Student: The target is a STAS domain-containing protein from Rhodospirillales: MDYAFTTIEGCDGILLSGRCTYEDGTRFHDMLRDWDFAASPKVPIDLRFVTFIDSAAIGMMFILANRCREAGGHIIASGAAPHILRALRRAALDRYMEFR

The starting nanobody, numbered sequentially along its chain, is: QVQLQESGGGLVQAGGSLRLSCAASGSILRIATAGWYRQAPGKEREFVAAIDSDGDTRYADSVKGRFTISRDNAKNTVYLQMNSLKPEDTAVYYCAVVVSGRRSLLYWGQGTQVTVSS

Structure prediction before any mutation:
């Protein structure tokens, strides 16, 4: 998994790329540490380059959504390939973030 | 800064083949994940293929078995080999590249037209 902090539709946001798996725990924690949850009420996440996601990485996405909600914000995830979006919706992640 | 140069688009008959290239140039380059999207007239941009830094690949169902994404890290170039082309593959094809750095950056190509005639 690679992550980039970038501007998405005029807001500071996060691009995720590559295979998001149980092996990415350290990189995920680095991302959470470095992201300023208090600075933005909306967090756009770009999923265009996510090639694979497993159940552990979906759990990491729930952690991200909870951290954002605790800071008074919410996540707008966009650009997921159809098969990735289907996996995220099957796990009910759409109850914790908006998919576009 | 990083610059992307796309090539290989054009007009081809159904059943034919094209190879798209996306060459990245600039300062220090480390391509993490790269991919191809396409946009047909009147449709939203759709995912085609991606390749990550480990060489693992993803394909849209509509192109599996016909398209192959690959990369040449020495040339900082990403390829899309398109075989058994169909009129439904007609679109503008965009390459997109995540470049590793202090913060990774996303770059998009300008798009190259692929037209498949019957």
């Amino acid at each position: 998994m690679d992550y980039a902090f970038t501007t998405i539709e005029g807001c500071d946001g996060i691009l995720l790329s590559g295979r998001c798996t149980y092996e990415d725990g350290t990189r995920f924690h680095d991302m959470l540490r470095d992201w300023d949850f208090a600075a933005s009420p909306k967090v756009p996440i770009d999923l265009r380059f996510v090639t694979f996601i497993d159940s552990a990485a979906i759990g990491m996405m729930f952690i991200l959504a909870n951290r954002c909600r605790e800071a008074g914000g919410h996540i707008i995830a966009s650009g997921a390939a159809p098969h990735i979006l289907r996996a995220l919706r099957r796990a009910a992640l759409d109850r914790y973030m908006e998919f576009r | 800064q990083v610059q992307l140069q796309e090539s290989g688009g054009g007009l081809v008959q159904a059943g034919g083949s094209l190879r798209l290239s996306c060459a990245a140039s600039g300062s220090i380059l480390r391509i993490a994940t790269a991919g191809w999207y396409r946009q047909a007239p009147g449709k939203e941009r759709e995912f085609v293929a991606a390749i990550d830094s480990d060489g693992d690949t993803r394909y849209a169902d509509s192109v599996k078995g016909r398209f192959t994404i690959s990369r040449d890290n020495a040339k900082n170039t990403v390829y899309l080999q398109m075989n058994s082309l169909k009129p439904e593959d007609t679109a503008v094809y965009y390459c997109a590249v995540v470049v590793s750095g202090r913060r990774s950056l996303l770059y998009w190509g300008q798009g190259t037209q692929v037209t498949v005639s019957s």

Tutor: Every structure and binding effect we discuss is a computational prediction, not a measurement.

Student: In the nanobody's CDR3, Ser104 grazes the target's Tyr3 and Ala4. Where is Ser104Val predicted to land relative to the starting design?

Tutor: Below it. The complex has no reliable placement. Valine removes a hydroxyl and adds branching, which may not suit this loop.

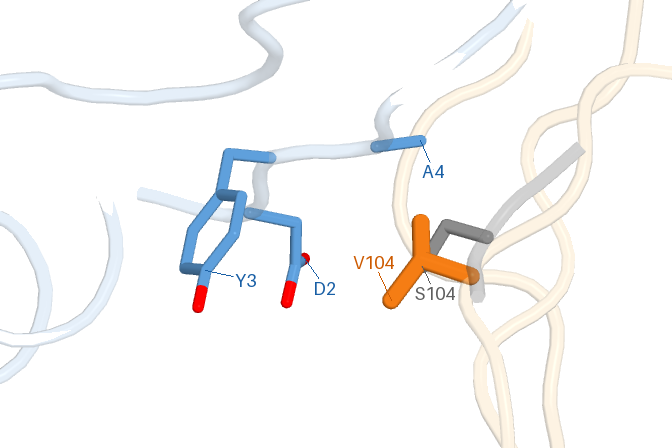
Ser104Val near the target's Asp2, Tyr3 and Ala4, with the old side chain gray, the new one orange and target residues blue. The close-ups each come from a single predicted structure, whose polar contacts are dashed; the description keeps to bonds found in a majority of the models.

Student: Gly35 in CDR1 lightly brushes the target's Phe49. Is Gly35Met predicted to be deleterious to binding?

Tutor: Yes, deleterious, and the binding geometry is uncertain. There may be little room for a side chain here.

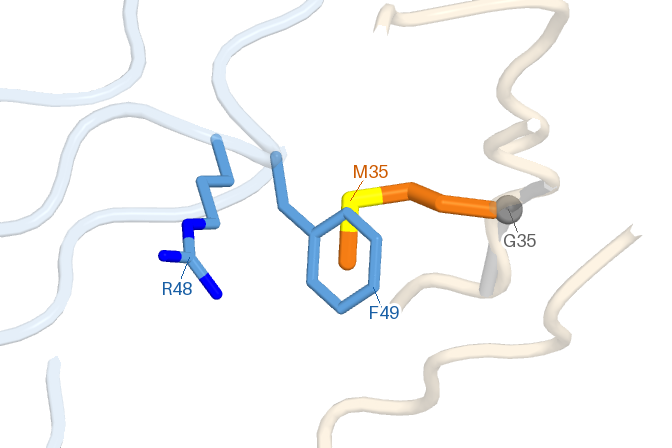
Gly35Met, laid onto the earlier pose, near the target's Arg48 and Phe49.

Student: Next come Gly35Ala, Arg58Gln, Ser104Asp and Leu105Ile together. The original residues only skim the target: Gly35 at Phe49, Arg58 at Thr51, Ser104 at Tyr3 and Ala4, and Leu105 at Ala4. Is this design likely to strengthen binding?

Tutor: No, it is predicted to weaken it. No dependable arrangement emerges, and the blame cannot be assigned to one mutation.

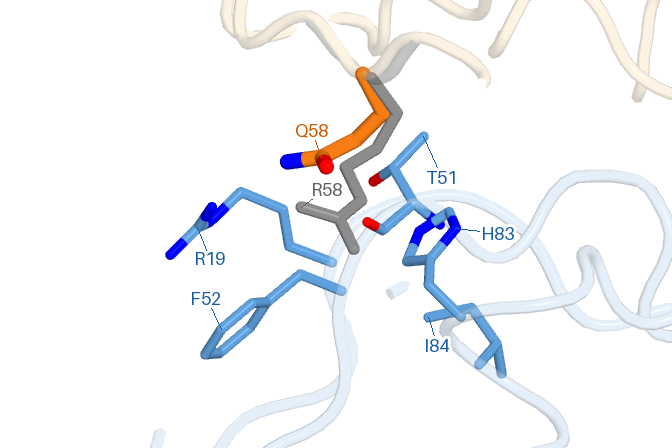
Arg58Gln, laid onto the earlier pose, near the target's Arg19, Thr51 and His83.

Student: Thr33 in CDR1 rests against the target's Ser17 and Phe49 and hydrogen-bonds to the backbone of Gly18. Give me a call on Thr33Phe: keep, cut, or indifferent?

Tutor: Cut; predicted binding worsens, with no clear docking position. Phenylalanine lacks threonine's hydroxyl and may be too bulky.

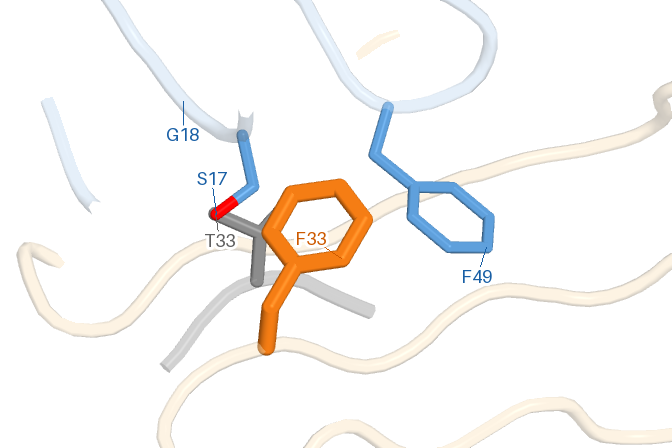
Thr33Phe beside the target's Ser17, Gly18 and Phe49.

Student: Ser100 in CDR3 just reaches the target's Asp2. Where does the prediction put Ser100Ile?

Tutor: Below the starting design, without a trustworthy pose. A hydrophobic side chain is plausibly a poor neighbor for a carboxylate.

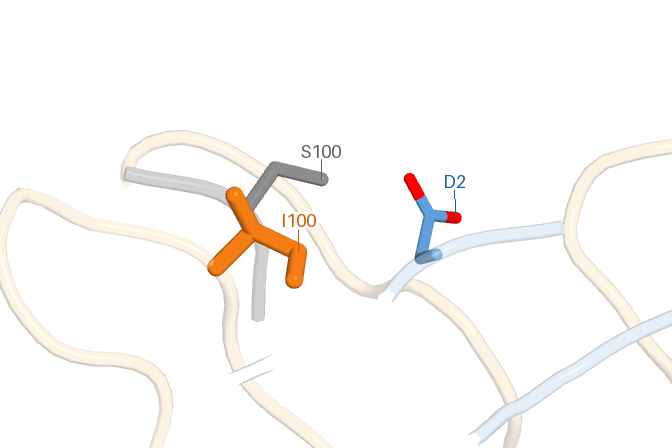
Ser100Ile near the target's Asp2.

Student: Back to Thr33, which meets the target's Ser17, Gly18 and Phe49. Is Thr33Tyr expected to harm binding?

Tutor: Yes, and its placement is unresolved too. Tyrosine has a hydroxyl, but at the far end of a ring. Both aromatic results suggest this spot needs something small.

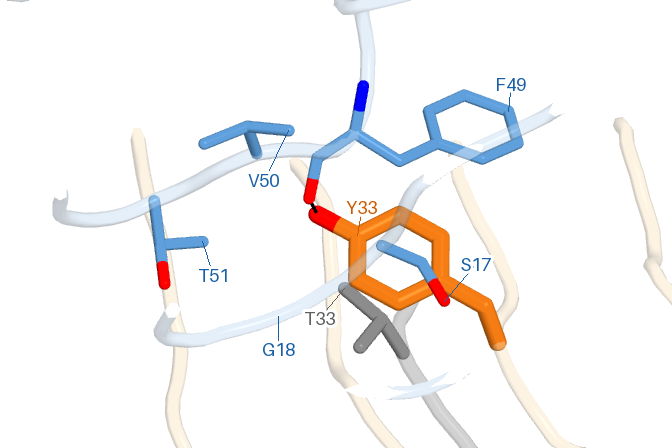
Thr33Tyr beside the target's Ser17, Gly18 and Phe49.

Student: Now Arg58Asn, Ala96Leu, Ser100Arg and Gly101Ala. Arg58 grazes the target's Thr51, Ala96 lies against Phe49, Ser100 brushes Asp2, and Gly101 has no lasting contact. Are they likely to strengthen binding?

Tutor: Yes, the predicted gain is large, and all are carried forward. Asn58 hydrogen-bonds to the target's backbone at Arg48 and Val50, and Leu96 lies against Phe49. Arg100 forms a salt bridge with Asp2 and bonds to Met1's backbone, though it sits near the like-charged Arg27. Ala101 makes a backbone hydrogen bond to Arg27.

Elsewhere, the binder's Arg102 engages the target's Arg27 and Asp30, and its Tyr37 bonds to Asp46, while its Ala32 eases off Asp2. Better polar pairing probably helps, but the credit belongs to the group.

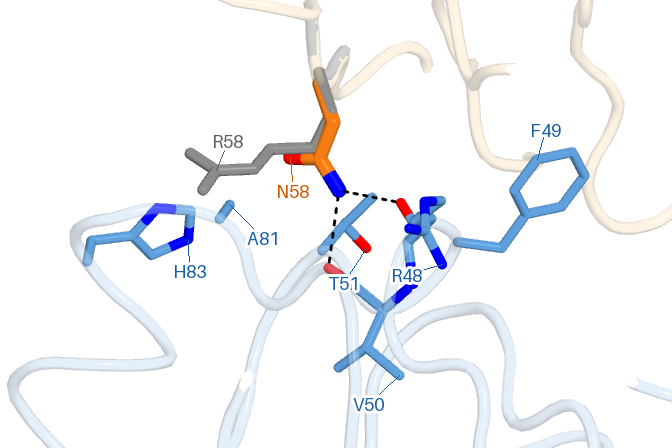
Arg58Asn, with the old binder laid onto the new pose, near the target's Arg48, Val50 and Thr51.

Student: Take Ala50Leu, Asp54Pro, Arg103Tyr and Ser104Thr. In CDR2, Ala50 contacts the target's Phe49 and Asp54 pairs with Arg19. In CDR3, Arg103 lies against the target's Tyr3 and Phe5 and pairs with Asp34, while Ser104 hydrogen-bonds to Asp2, Tyr3 and Arg27. Keep, cut, or indifferent?

Tutor: Cut; predicted binding worsens sharply, and no credible pose remains. Removing the charges that paired with Arg19 and Asp34 could matter, but no mutation is isolated.

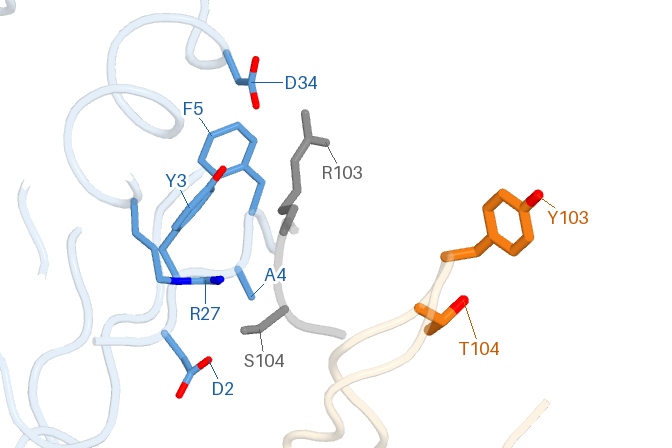
Ser104Thr and Arg103Tyr, laid onto the earlier pose, near the target's Asp2, Tyr3, Phe5 and Asp34.

Student: Leu105 now has no persistent target contact. Where is Leu105Thr predicted to land relative to the best design so far?

Tutor: Below it. Threonine makes no stable contact either, yet the binder's Asn58 loses its bond to the target's Arg48, and its Arg102 loses the salt bridge to Asp30. The effect seems indirect, perhaps through the shape of CDR3.

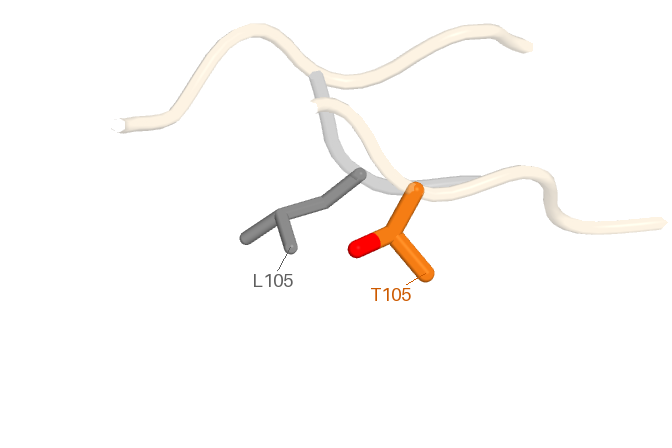
Leu105Thr, with no target residue close enough to be drawn.

Student: Leu96, at the base of CDR3, sits against the target's Phe49. Is Leu96Tyr predicted to be deleterious?

Tutor: Yes, severely, and the complex no longer has a well-defined geometry. A space that accepts alanine or leucine may be too tight for tyrosine.

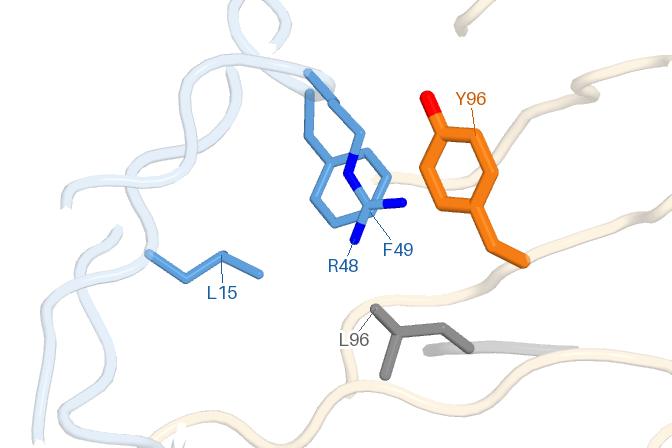
Leu96Tyr near the target's Leu15, Arg48 and Phe49.

Student: Consider Ala32Lys, Ala34Arg, Asp52Glu and Arg103Val. Ala32 skims the target's Asp2, Ala34 skims Phe49, Asp52 touches and hydrogen-bonds to Thr51, and Arg103 meets Tyr3, Phe5 and Asp34. Is stronger binding likely?

Tutor: No, it is predicted to be much weaker, with no convincing placement. Crowding in CDR1 or the loss of Arg103 could each contribute; this design cannot separate them.

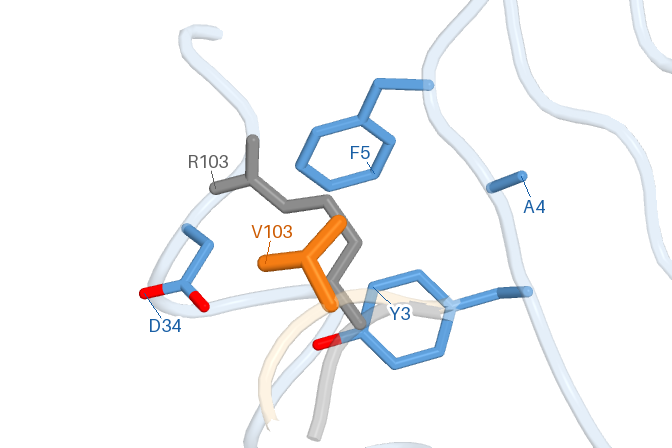
Arg103Val near the target's Tyr3, Phe5 and Asp34.

Student: What is your call on Arg103Ser alone, at that same contact with the target's Tyr3, Phe5 and Asp34?

Tutor: Cut; predicted binding falls steeply. Serine only grazes Tyr3. The binder also loses contacts from Tyr37 to the target's Asp46, Arg102 to Asp30, and Leu106 to Ala4. Arginine probably serves both to cover the aromatic rings with its long chain and to offer charge to Asp34.

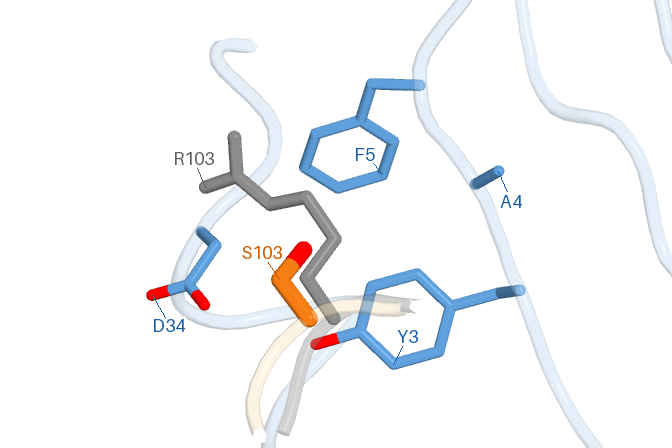
Arg103Ser near the target's Tyr3, Phe5 and Asp34.

Student: Asn58 in CDR2 hydrogen-bonds to the target's backbone at Arg48 and Val50. Where does Asn58Lys land in the predictions?

Tutor: Far below the best design so far, with its docking uncertain. A short amide can both donate and accept hydrogen bonds, and the longer, charged lysine probably cannot reproduce that fit.

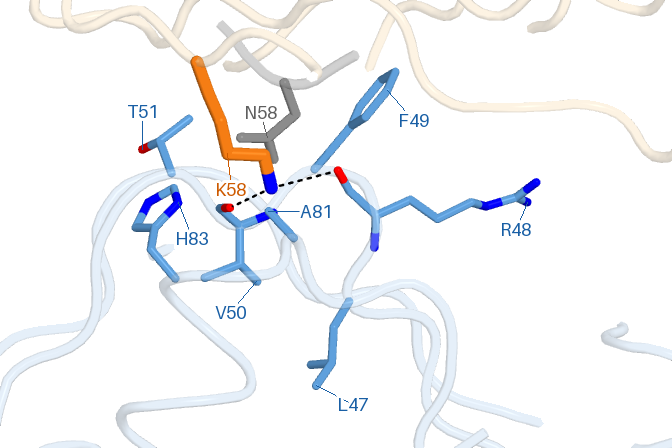
Asn58Lys near the target's Arg48, Val50 and Thr51.

Student: Ala34 in CDR1 makes only glancing contact with the target's Phe49. Is Ala34Met expected to be deleterious?

Tutor: No; it is predicted to be advantageous, and it is carried forward. Methionine still only brushes Phe49, while the binder's Thr33 loses contact with the target's Ser17 and its Tyr37 loses the bond to Asp46. The contacts don't explain the gain.

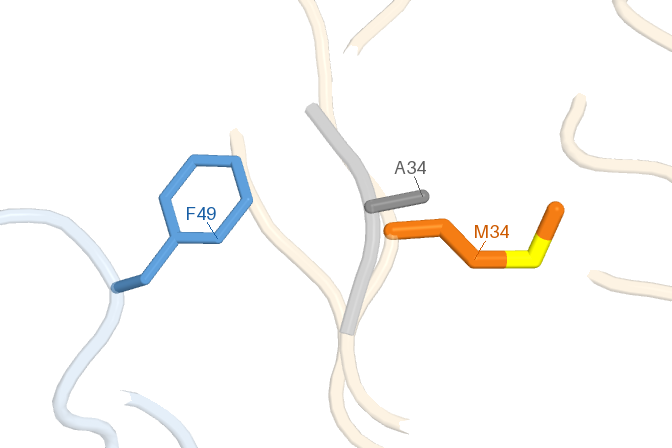
Ala34Met near the target's Phe49.

Student: Arg102 in CDR3 makes backbone hydrogen bonds to the target's Tyr3 and Arg27, lies against Asp30, and forms salt bridges with Asp30 and Asp34, close to the positive Arg33. Is Arg102Gly likely to strengthen binding?

Tutor: No, a large loss is predicted. Glycine keeps only the backbone bond to Arg27, and the binder's Ala101 loses its own, although its Tyr37 regains the target's Asp46. Charge pairing with the helix's aspartates apparently outweighs any repulsion from Arg33.

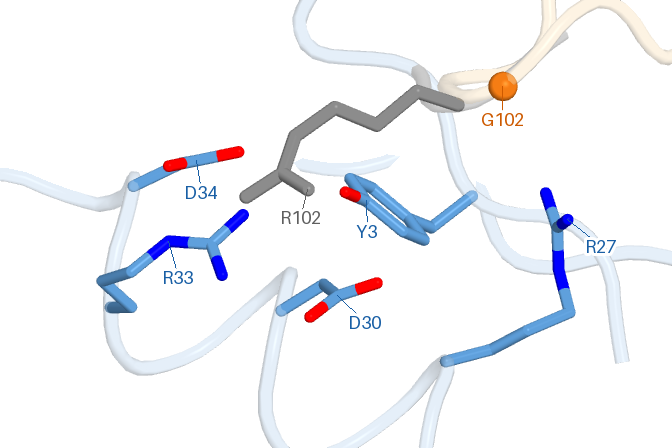
Arg102Gly near the target's Arg27, Asp30, Arg33 and Asp34.

Student: Next are Ser53Thr, Asp54Tyr, Leu96Ala and Arg102Tyr. Ser53 has no regular contact, Asp54 touches and pairs with the target's Arg19, Leu96 meets Phe49, and Arg102 pairs with Asp30 and Asp34. Keep, cut, or indifferent?

Tutor: Cut; predicted binding is much worse. Thr53 stays clear of the target, Tyr54 rests on Arg19 without a salt bridge, Ala96 still meets Phe49, and Tyr102 hydrogen-bonds to Arg33. Lost charge pairs are a plausible cause, though the mutations are confounded.

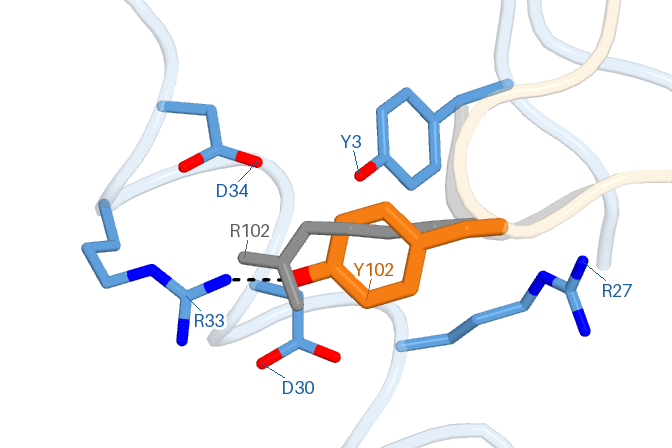
Arg102Tyr, from the combined design, near the target's Asp30, Arg33 and Asp34.

Student: And Arg102Tyr by itself, replacing the partner of the target's Asp30 and Asp34: where is it predicted to land?

Tutor: Far below the best design so far. Tyrosine lies against Asp30 and hydrogen-bonds to Arg33 and Asp34, and the binder's Arg103 re-forms a salt bridge with Asp34. Yet this does not compensate. Together with the glycine result, it suggests that positive charge matters at 102.

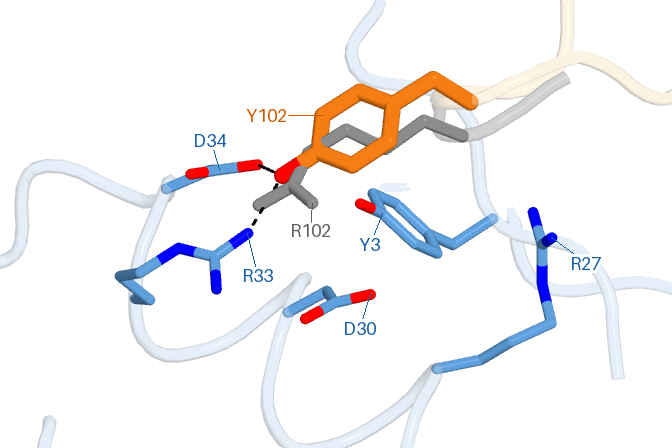
Arg102Tyr alone, near the target's Asp30, Arg33 and Asp34.

Student: Ala101 makes a backbone hydrogen bond to the target's Arg27. Is Ala101Gly predicted to hurt binding?

Tutor: Yes, badly. Glycine holds no lasting contact, the binder's Arg100 loses its bond to the target's Met1, and its Arg102 lets go of Asp30. Alanine's methyl group probably restricts the backbone, keeping the neighboring arginines in position.

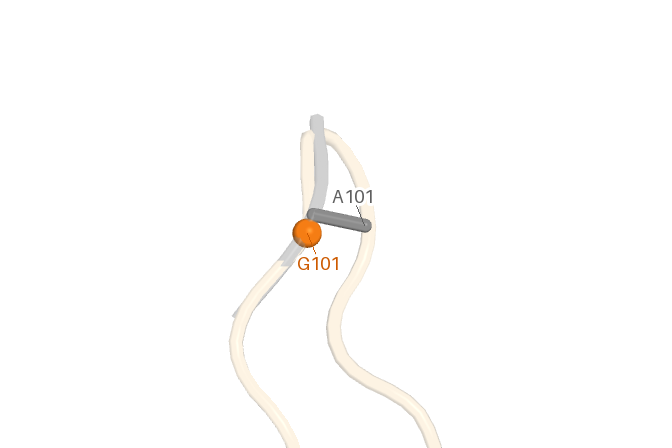
Ala101Gly, with no target residue close enough to be drawn.

Student: Ala32 in CDR1 grazes the target's Asp2. Is Ala32Gly likely to strengthen binding?

Tutor: Yes, the prediction improves, so it is kept. Glycine still just brushes Asp2. The binder's Arg100 now rests against Asp2 and its Asp56 against the target's Thr51, while hydrogen bonds from Arg100 to Met1 and from Ser104 to Asp2 disappear. Removing the methyl may let the loops settle, but these trades give no clear explanation.

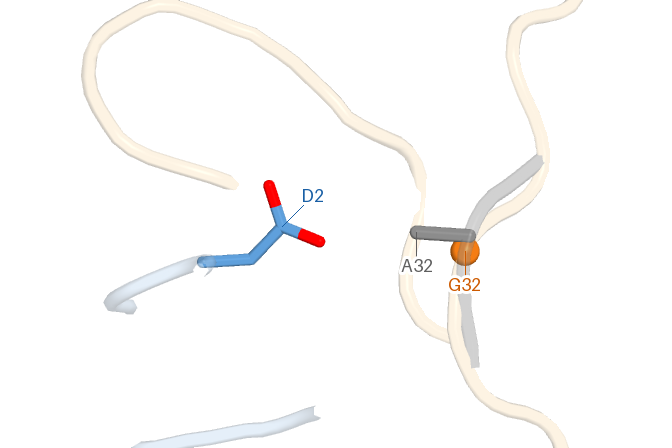
Ala32Gly near the target's Asp2.

Student: Which design is best overall?

Tutor: That one, carrying Ala32Gly, Ala34Met, Arg58Asn, Ala96Leu, Ser100Arg and Gly101Ala. Its predicted binding is far better than the start's, and its modelled interface is confident.

Its sequence is: QVQLQESGGGLVQAGGSLRLSCAASGSILRIGTMGWYRQAPGKEREFVAAIDSDGDTNYADSVKGRFTISRDNAKNTVYLQMNSLKPEDTAVYYCLVVVRARRSLLYWGQGTQVTVSS

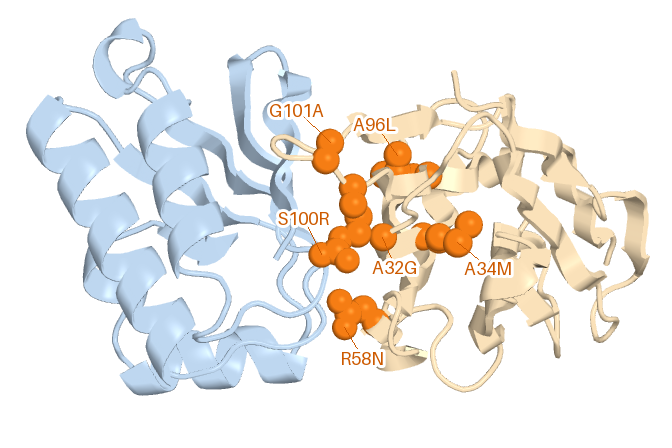
The final complex, with the target pale blue, the binder pale orange and side chains that differ from the start as orange spheres.

Student: So what does this target want from a binder?

Tutor: The predictions favor surrounding the target's Phe49 with the binder's Tyr37, Phe47, Ala50, Leu96 and Val98, plus a small Thr33 that bonds to the target's Gly18. In CDR2, they favor a short amide at 58 for the target's backbone at Arg48 and Val50. The binder's Asp52 bonds to the target's Thr51, and its Asp54 and Asp56 pair with Arg19, though none of these aspartates is tested alone.

In CDR3, they favor arginines: at 100 for the target's Asp2, at 102 for Asp30 and Asp34, and at 103 across Tyr3 and Phe5. The binder's Ala101 and Leu105 seem to support that loop, while its Ser104 pairs with the backbone of the target's Tyr3 and its Leu106 covers Ala4, Thr6 and Leu15. Glycine at 32 and methionine at 34 are also preferred, for less clear reasons.

The predictions argue against aromatic rings at binder positions 33 and 96, bulk at 35, lysine at 58, branched hydrophobic residues at 100 and 104, glycine at 101, and giving up Arg102 or Arg103.